Engineer: The target is an integrase DNA-binding domain-containing protein from Bartonella: MRAIHRLSAVFVKLYPQDKYCDGAGLWLNVRKDNTRSWFFRYTHHNKRREMGLGSVTRLSLKEARELARYYSDILKEVNDPIVFREQTFLKQ

The starting design is a 92-residue minibinder: SRAELELYALLFVIAVRRFLGEELGERVYRLIDRHYEAALEFARRYKEGIEELDEEKGEGVSEEDLREFIEKQLEEFLRRMREAEERRRRAQ

The two are predicted to dock like this:
């Protein structure tokens, strides 16, 4: 839903390129071109991992929170969410 | 859309954290959670406020302009949250 909007100078200055925490592992990634996406940040076997969840144009905040919760639950079952998603949705 | 307003509510928290500090940002986050519908109504105003500031100043907007804008938005946000809290108590 971005077909008619132009980048606002004020918006860009308010929200420079960075990663912004929502909570419970959900983060918002704002890139230099002002594209925005969700990712899930977690620790698995003492290594910090980040797992892309999708663009804000495809996932609402509510949906992103639900998805982060889903992968958080998978992590508690001793599975790496990245590996779990690959095994579930991709064929090798 | 509702999803867009949810995003702007989070974006407001991020701006408060950046310009006014983490403690105030966390307070705003909790108030959004407590008064969700009022927060979405505020998010609409916040989005419009960004557009209005951009029309007024555009690329000429300064860091002081942004801080002043966020401070004014916080005052309006808190006013709305107080009204929402009062309505909640009267319904009980």

Where do they meet?

Analyst: Binder helix 1 lies across target F11, Y15, Y20, W38 and L61. Helix 2 reaches target D22 and R65, while helix 3, the following loop and helix 4 gather around the target helix spanning A9 to L14. All structures and outcomes here are computed predictions, and none has been confirmed by experiment.

Engineer: What does L10A/V13T do in helix 1? L10 rests against target D22, W38 and L61, while V13 has no consistent contact.

Analyst: The variant ranks higher and becomes the template, the design that further mutations build on. A10 keeps target W38 and L61, and T13 grazes D22. Binder L7, I14 and R17 gain contacts with target V56, L28 and C21, respectively. A smaller residue at position 10 may let the helix settle better, though either mutation could be responsible.

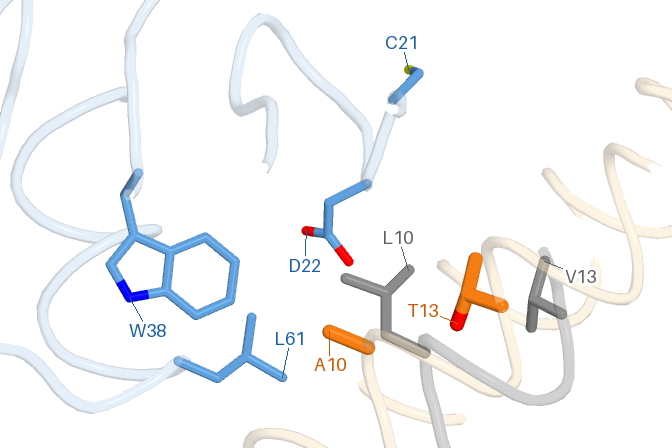
L10A/V13T near target C21, D22, W38 and L61, with old side chains gray, new ones orange and target residues blue. Throughout, dashed lines are the polar contacts of just the one model drawn; the description keeps to bonds found in a majority of the models.

Engineer: And E59W, in the loop? E59 touches target A9, and its backbone hydrogen-bonds to target K13.

Analyst: The modelled interaction gets stronger, so W59 joins the template. It keeps both contacts and adds packing against target V12 and K13, while binder D33 gains a salt bridge to target R69. The broad indole ring probably covers this nonpolar patch better than glutamate can.

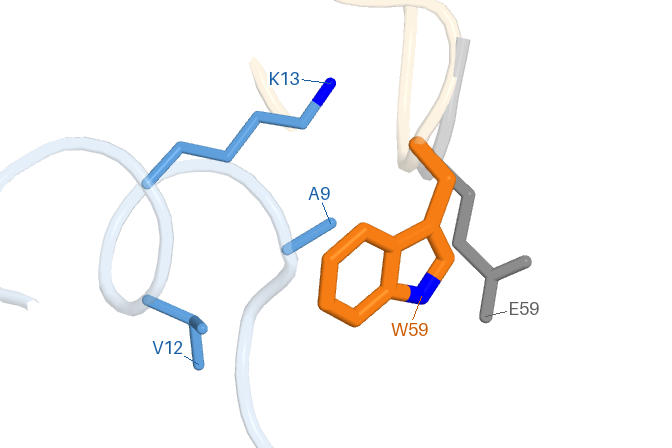
E59W beside target A9, V12 and K13.

Engineer: How about Y8A/R17H in helix 1? Y8 lies against target F11. R17 touches target C21 and hydrogen-bonds to the backbone of C21 and D22.

Analyst: It ranks far lower. A8 loses target F11, as does binder I50, and H17 touches target C21 without either hydrogen bond. Alanine probably leaves the aromatic patch uncovered, and histidine lacks arginine's reach, but their costs cannot be separated.

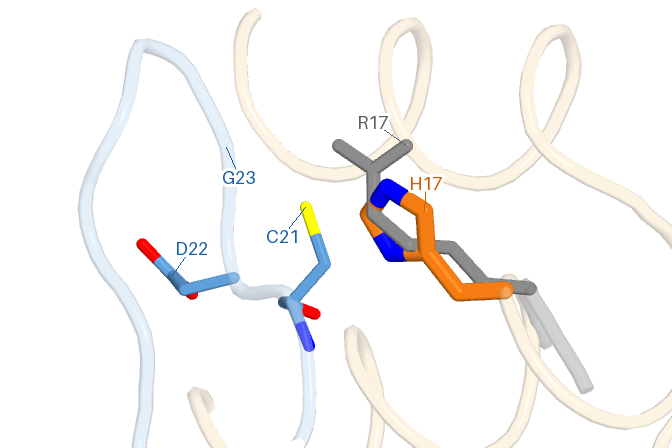
R17H with target C21, D22 and G23.

Engineer: What about Y29R/Y36F? Y29, in helix 2, covers target D22, G23, A24 and R65. Y36, in helix 3, leans on target K62 and hydrogen-bonds to its backbone.

Analyst: That is a much poorer predicted binder. Neither new residue holds a contact, and the binder shifts, losing the packing of its Y8 and A10 and bringing its R18 near the like-charged target R36. Losing the ring at position 29 may unseat it, although this pair alone cannot show that.

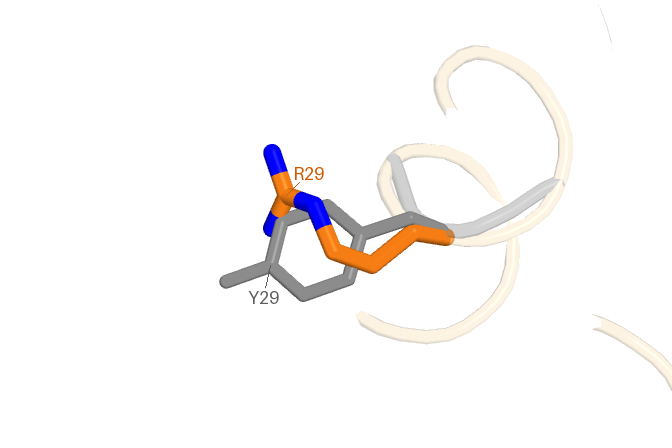
Y29R, with the old binder laid onto the new pose and no target residue near enough to draw.

Engineer: Take E6N/D33E. E6, in helix 1, only brushes target S60, L61 and K62, while D33, in helix 2, pairs with target R69.

Analyst: The modelled interaction gets much weaker. N6 sits against target S60, and E33 skims target R65 with the salt bridge gone. Binder Y36 also loses its hydrogen bond. The missing charge at position 6 or the longer acid at 33 could each disturb this basic edge of the site.

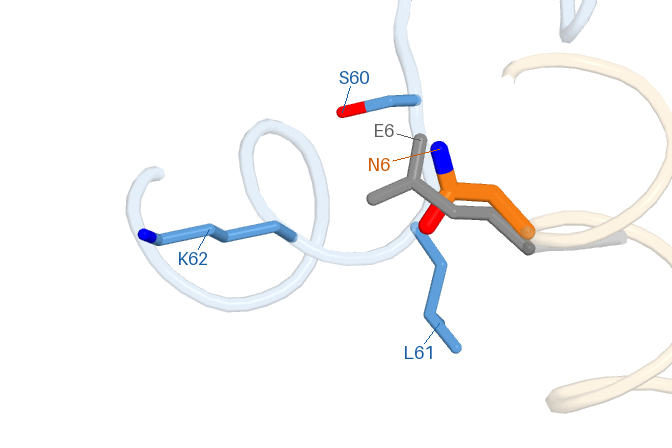
E6N next to target S60, L61 and K62.

Engineer: What happens with A10K/D54H? A10 sits against target W38 and L61. D54, in helix 3, forms a salt bridge with target R6, touches S8 and V10, and hydrogen-bonds to the A9 backbone.

Analyst: It falls far below the template. The binder cannot be placed reliably, so its new contacts are unknown. Lysine may crowd a nonpolar spot, and histidine may be a poor substitute for an aspartate capping the start of the target helix.

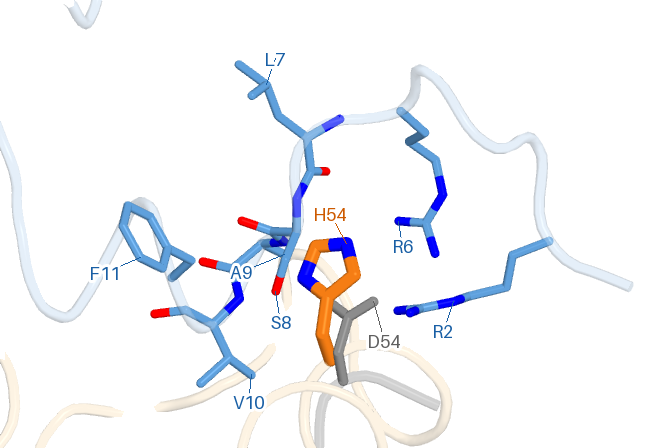
D54H laid onto the earlier design's pose, with target R2, R6, L7, S8, A9, V10 and F11.

Engineer: And I32V/Y36F? I32, in helix 2, just reaches target R65, and Y36 has its packing and hydrogen bond at target K62.

Analyst: This is a better predicted binder, and both mutations enter the template. V32 still grazes target R65, and F36 stays against K62 without the hydrogen bond. Binder E6 now hydrogen-bonds to target S60 and the backbone of L61 and K62, while binder Y29 loses a backbone hydrogen bond to target R65. Removing the hydroxyl may make room for E6, though I32V could contribute. Since F36 is tolerated here, Y29R looks the likelier problem in Y29R/Y36F.

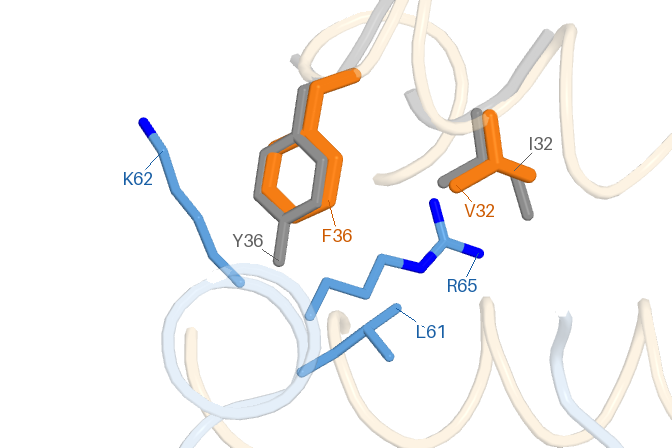
I32V/Y36F near target L61, K62 and R65.

Engineer: How does Y29R/W59E fare? Y29 still covers target D22 to A24 and R65, and W59 lies over target A9, V12 and K13.

Analyst: Its rank is far lower. R29 retains target D22 and G23 and makes a backbone hydrogen bond to R65, but puts two positive charges close together. E59 gives up the packing on target V12 and K13. Repulsion probably adds to the cost of undoing E59W.

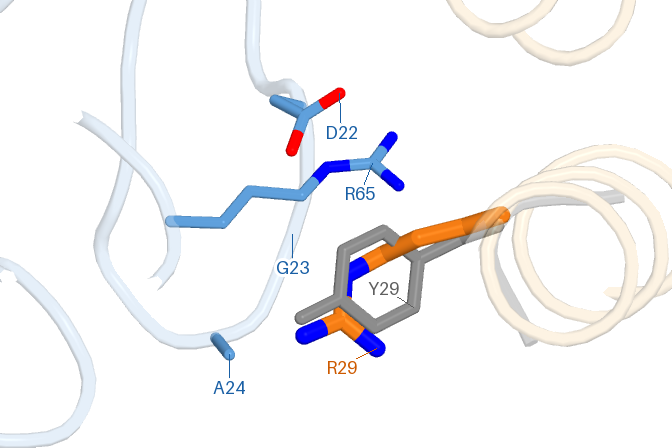
Y29R among target D22, G23, A24 and R65.

Engineer: What of L7K/R18L in helix 1? L7 touches target W38. R18 rests on target P16 and hydrogen-bonds to the L14 backbone.

Analyst: The predicted interaction is much weaker. K7 meets target V56 instead of W38, and L18 meets target Y20 in place of its former partners. Lysine likely suits the aromatic surface less well, and leucine's side chain cannot donate a hydrogen bond. Either loss could dominate.

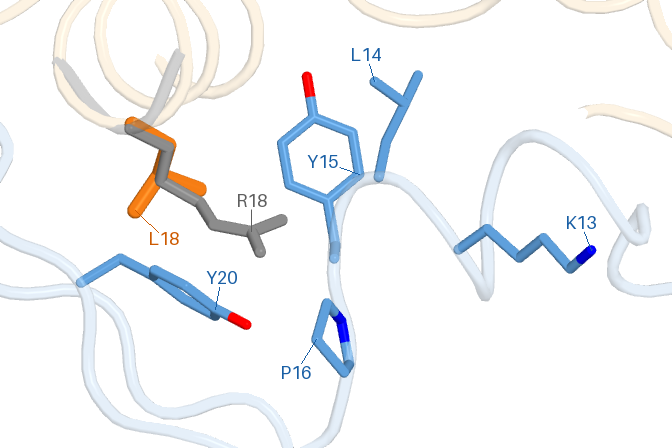
R18L with target K13, L14, Y15, P16 and Y20.

Engineer: What does Y29E do alone, replacing the ring that lies on target D22, G23, A24 and R65?

Analyst: It makes a far poorer predicted binder. E29 finds no lasting contact, the binder moves, and its E6 loses the hydrogen bonds to target S60, L61 and K62. An acid might seem suited to target R65, but target D22 is also close, and glutamate offers no flat ring to cover this patch.

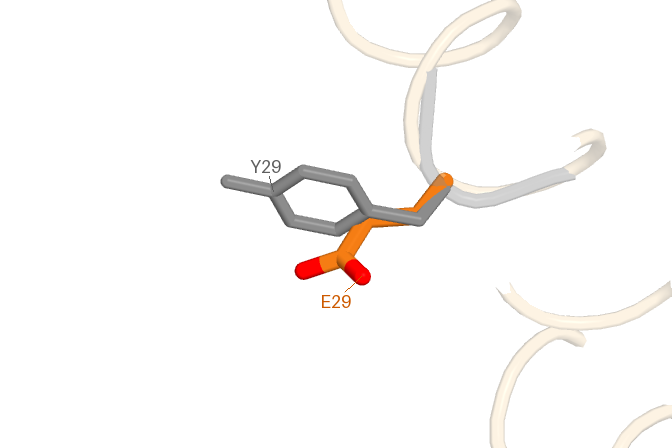
Y29E, with the old binder superposed on the new pose and no target residue within drawing range.

Engineer: And Y8R/Y29R? These tyrosines contact target F11 and the patch around target G23, respectively.

Analyst: The variant ranks far below the template. No dependable pose emerges, so contacts cannot explain the result. It fits the other variants that remove either ring, without showing what Y8R does alone.

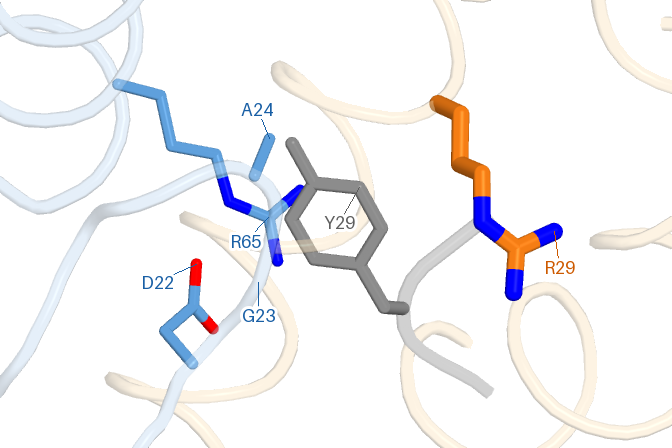
Y29R laid onto the earlier design's pose, beside target D22, G23, A24 and R65.

Engineer: Consider D33L/I70A. D33 now only skims target R65, and I70, in helix 4, presses against target L14.

Analyst: The modelled interaction weakens greatly, and the binder's placement is uncertain. Alanine may leave a gap beside target L14 or loosen the binder's own core, while leucine removes a negative charge near target arginines. Neither effect is isolated.

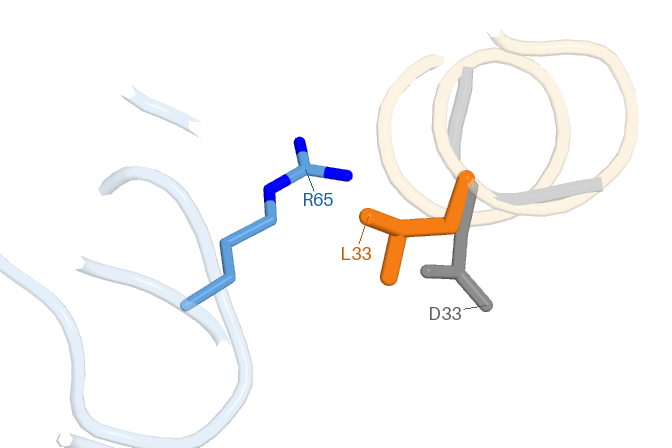
D33L laid onto the earlier design's pose, near target R65.

Engineer: What about R18D by itself? The arginine has its contact with target P16 and its hydrogen bond to the target L14 backbone.

Analyst: It ranks much lower. D18 loses both and hardly reaches target Y20. Binder L7 and I50 lose target W38 and F11, respectively, although binder Y29 gains hydrogen bonds to target R65 and R69. As with leucine here, the likely problem is the absence of a long donor for the backbone carbonyl.

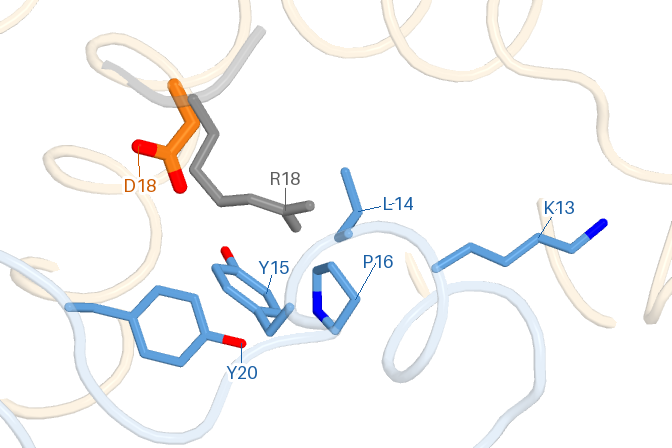
R18D alongside target K13, L14, Y15, P16 and Y20.

Engineer: And E6V? E6 hydrogen-bonds to target S60 and the backbone of L61 and K62.

Analyst: Predicted binding is far weaker, with no trustworthy pose to inspect. Glutamate probably caps this target helix by accepting hydrogen bonds from its exposed backbone amides, which valine's side chain cannot do. E6N/D33E is also consistent with a preference for glutamate here.

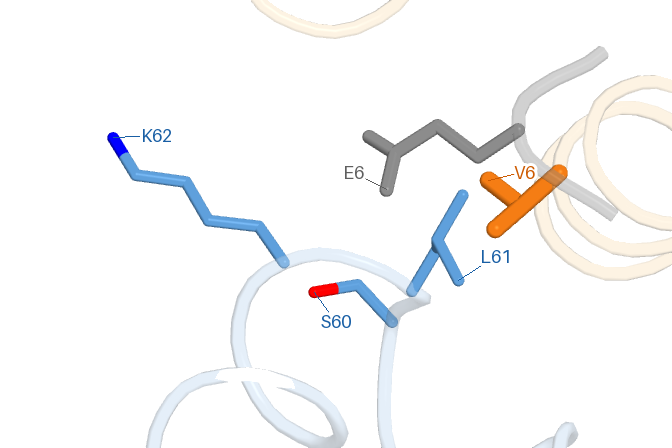
E6V beside target S60, L61 and K62.

Engineer: How does Y29D compare, with aspartate replacing the tyrosine over target D22 to A24 and R65?

Analyst: It is a much poorer predicted binder than the template. D29 holds no contact, and the pose changes, breaking binder E6's hydrogen bonds and bringing binder W59 against target S60 and L61. Both charges fare badly at position 29, suggesting that the neutral ring's packing is what matters.

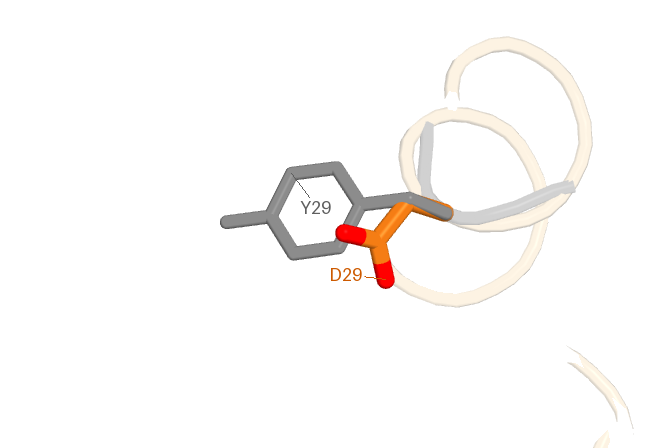
Y29D, with the old binder overlaid on the new pose and no target residue close enough to show.

Engineer: What does I14V/Y46M do? I14, in helix 1, nestles among target Y15, Y20 and L28. Y46, in helix 3, hydrogen-bonds to target Y15.

Analyst: The rank drops sharply, and the prediction settles on no reliable arrangement. Valine may underfill the hydrophobic pocket, and methionine lacks the bonding hydroxyl. Both affect partners of target Y15, and their shares are unknown.

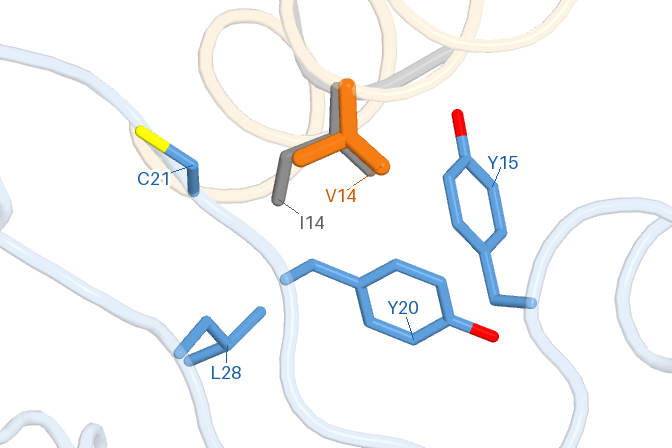
I14V laid onto the earlier design's pose, with target Y15, Y20, C21 and L28.

Engineer: Which design ranks highest overall?

Analyst: The one carrying L10A/V13T/I32V/Y36F/E59W, a far better predicted binder than the start, with a confidently modelled interface: SRAELELYAALFTIAVRRFLGEELGERVYRLVDRHFEAALEFARRYKEGIEELDEEKGWGVSEEDLREFIEKQLEEFLRRMREAEERRRRAQ

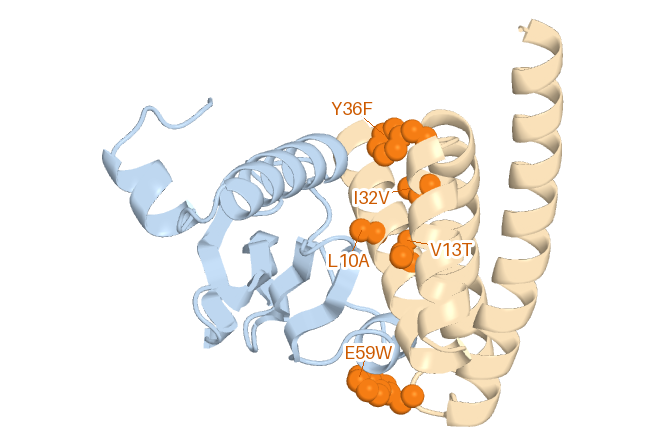
The whole final complex, with the target pale blue, the binder pale orange and side chains that differ from the start as orange spheres.

Engineer: So what does this target want from a binder?

Analyst: Single mutations give the clearest evidence. The predictions favor glutamate at binder position 6 to cap the target helix at L61, arginine at 18 to reach the target L14 backbone, tyrosine at 29 to cover the patch around target G23, and tryptophan at 59 over target A9, V12 and K13.

With less certainty, paired mutations and contacts favor a small residue at binder position 10, aromatic rings at 8 and 36, and full-sized aliphatic side chains at 7, 14 and 70. They also support keeping the hydrogen bonds of binder R17, Y46 and D54. The predictions disfavor either charge at position 29, shrinking or charging the hydrophobic contacts around target F11, L14 and W38, and removing the side chains at binder positions 6, 17, 18 and 54 that bond to the target's backbone.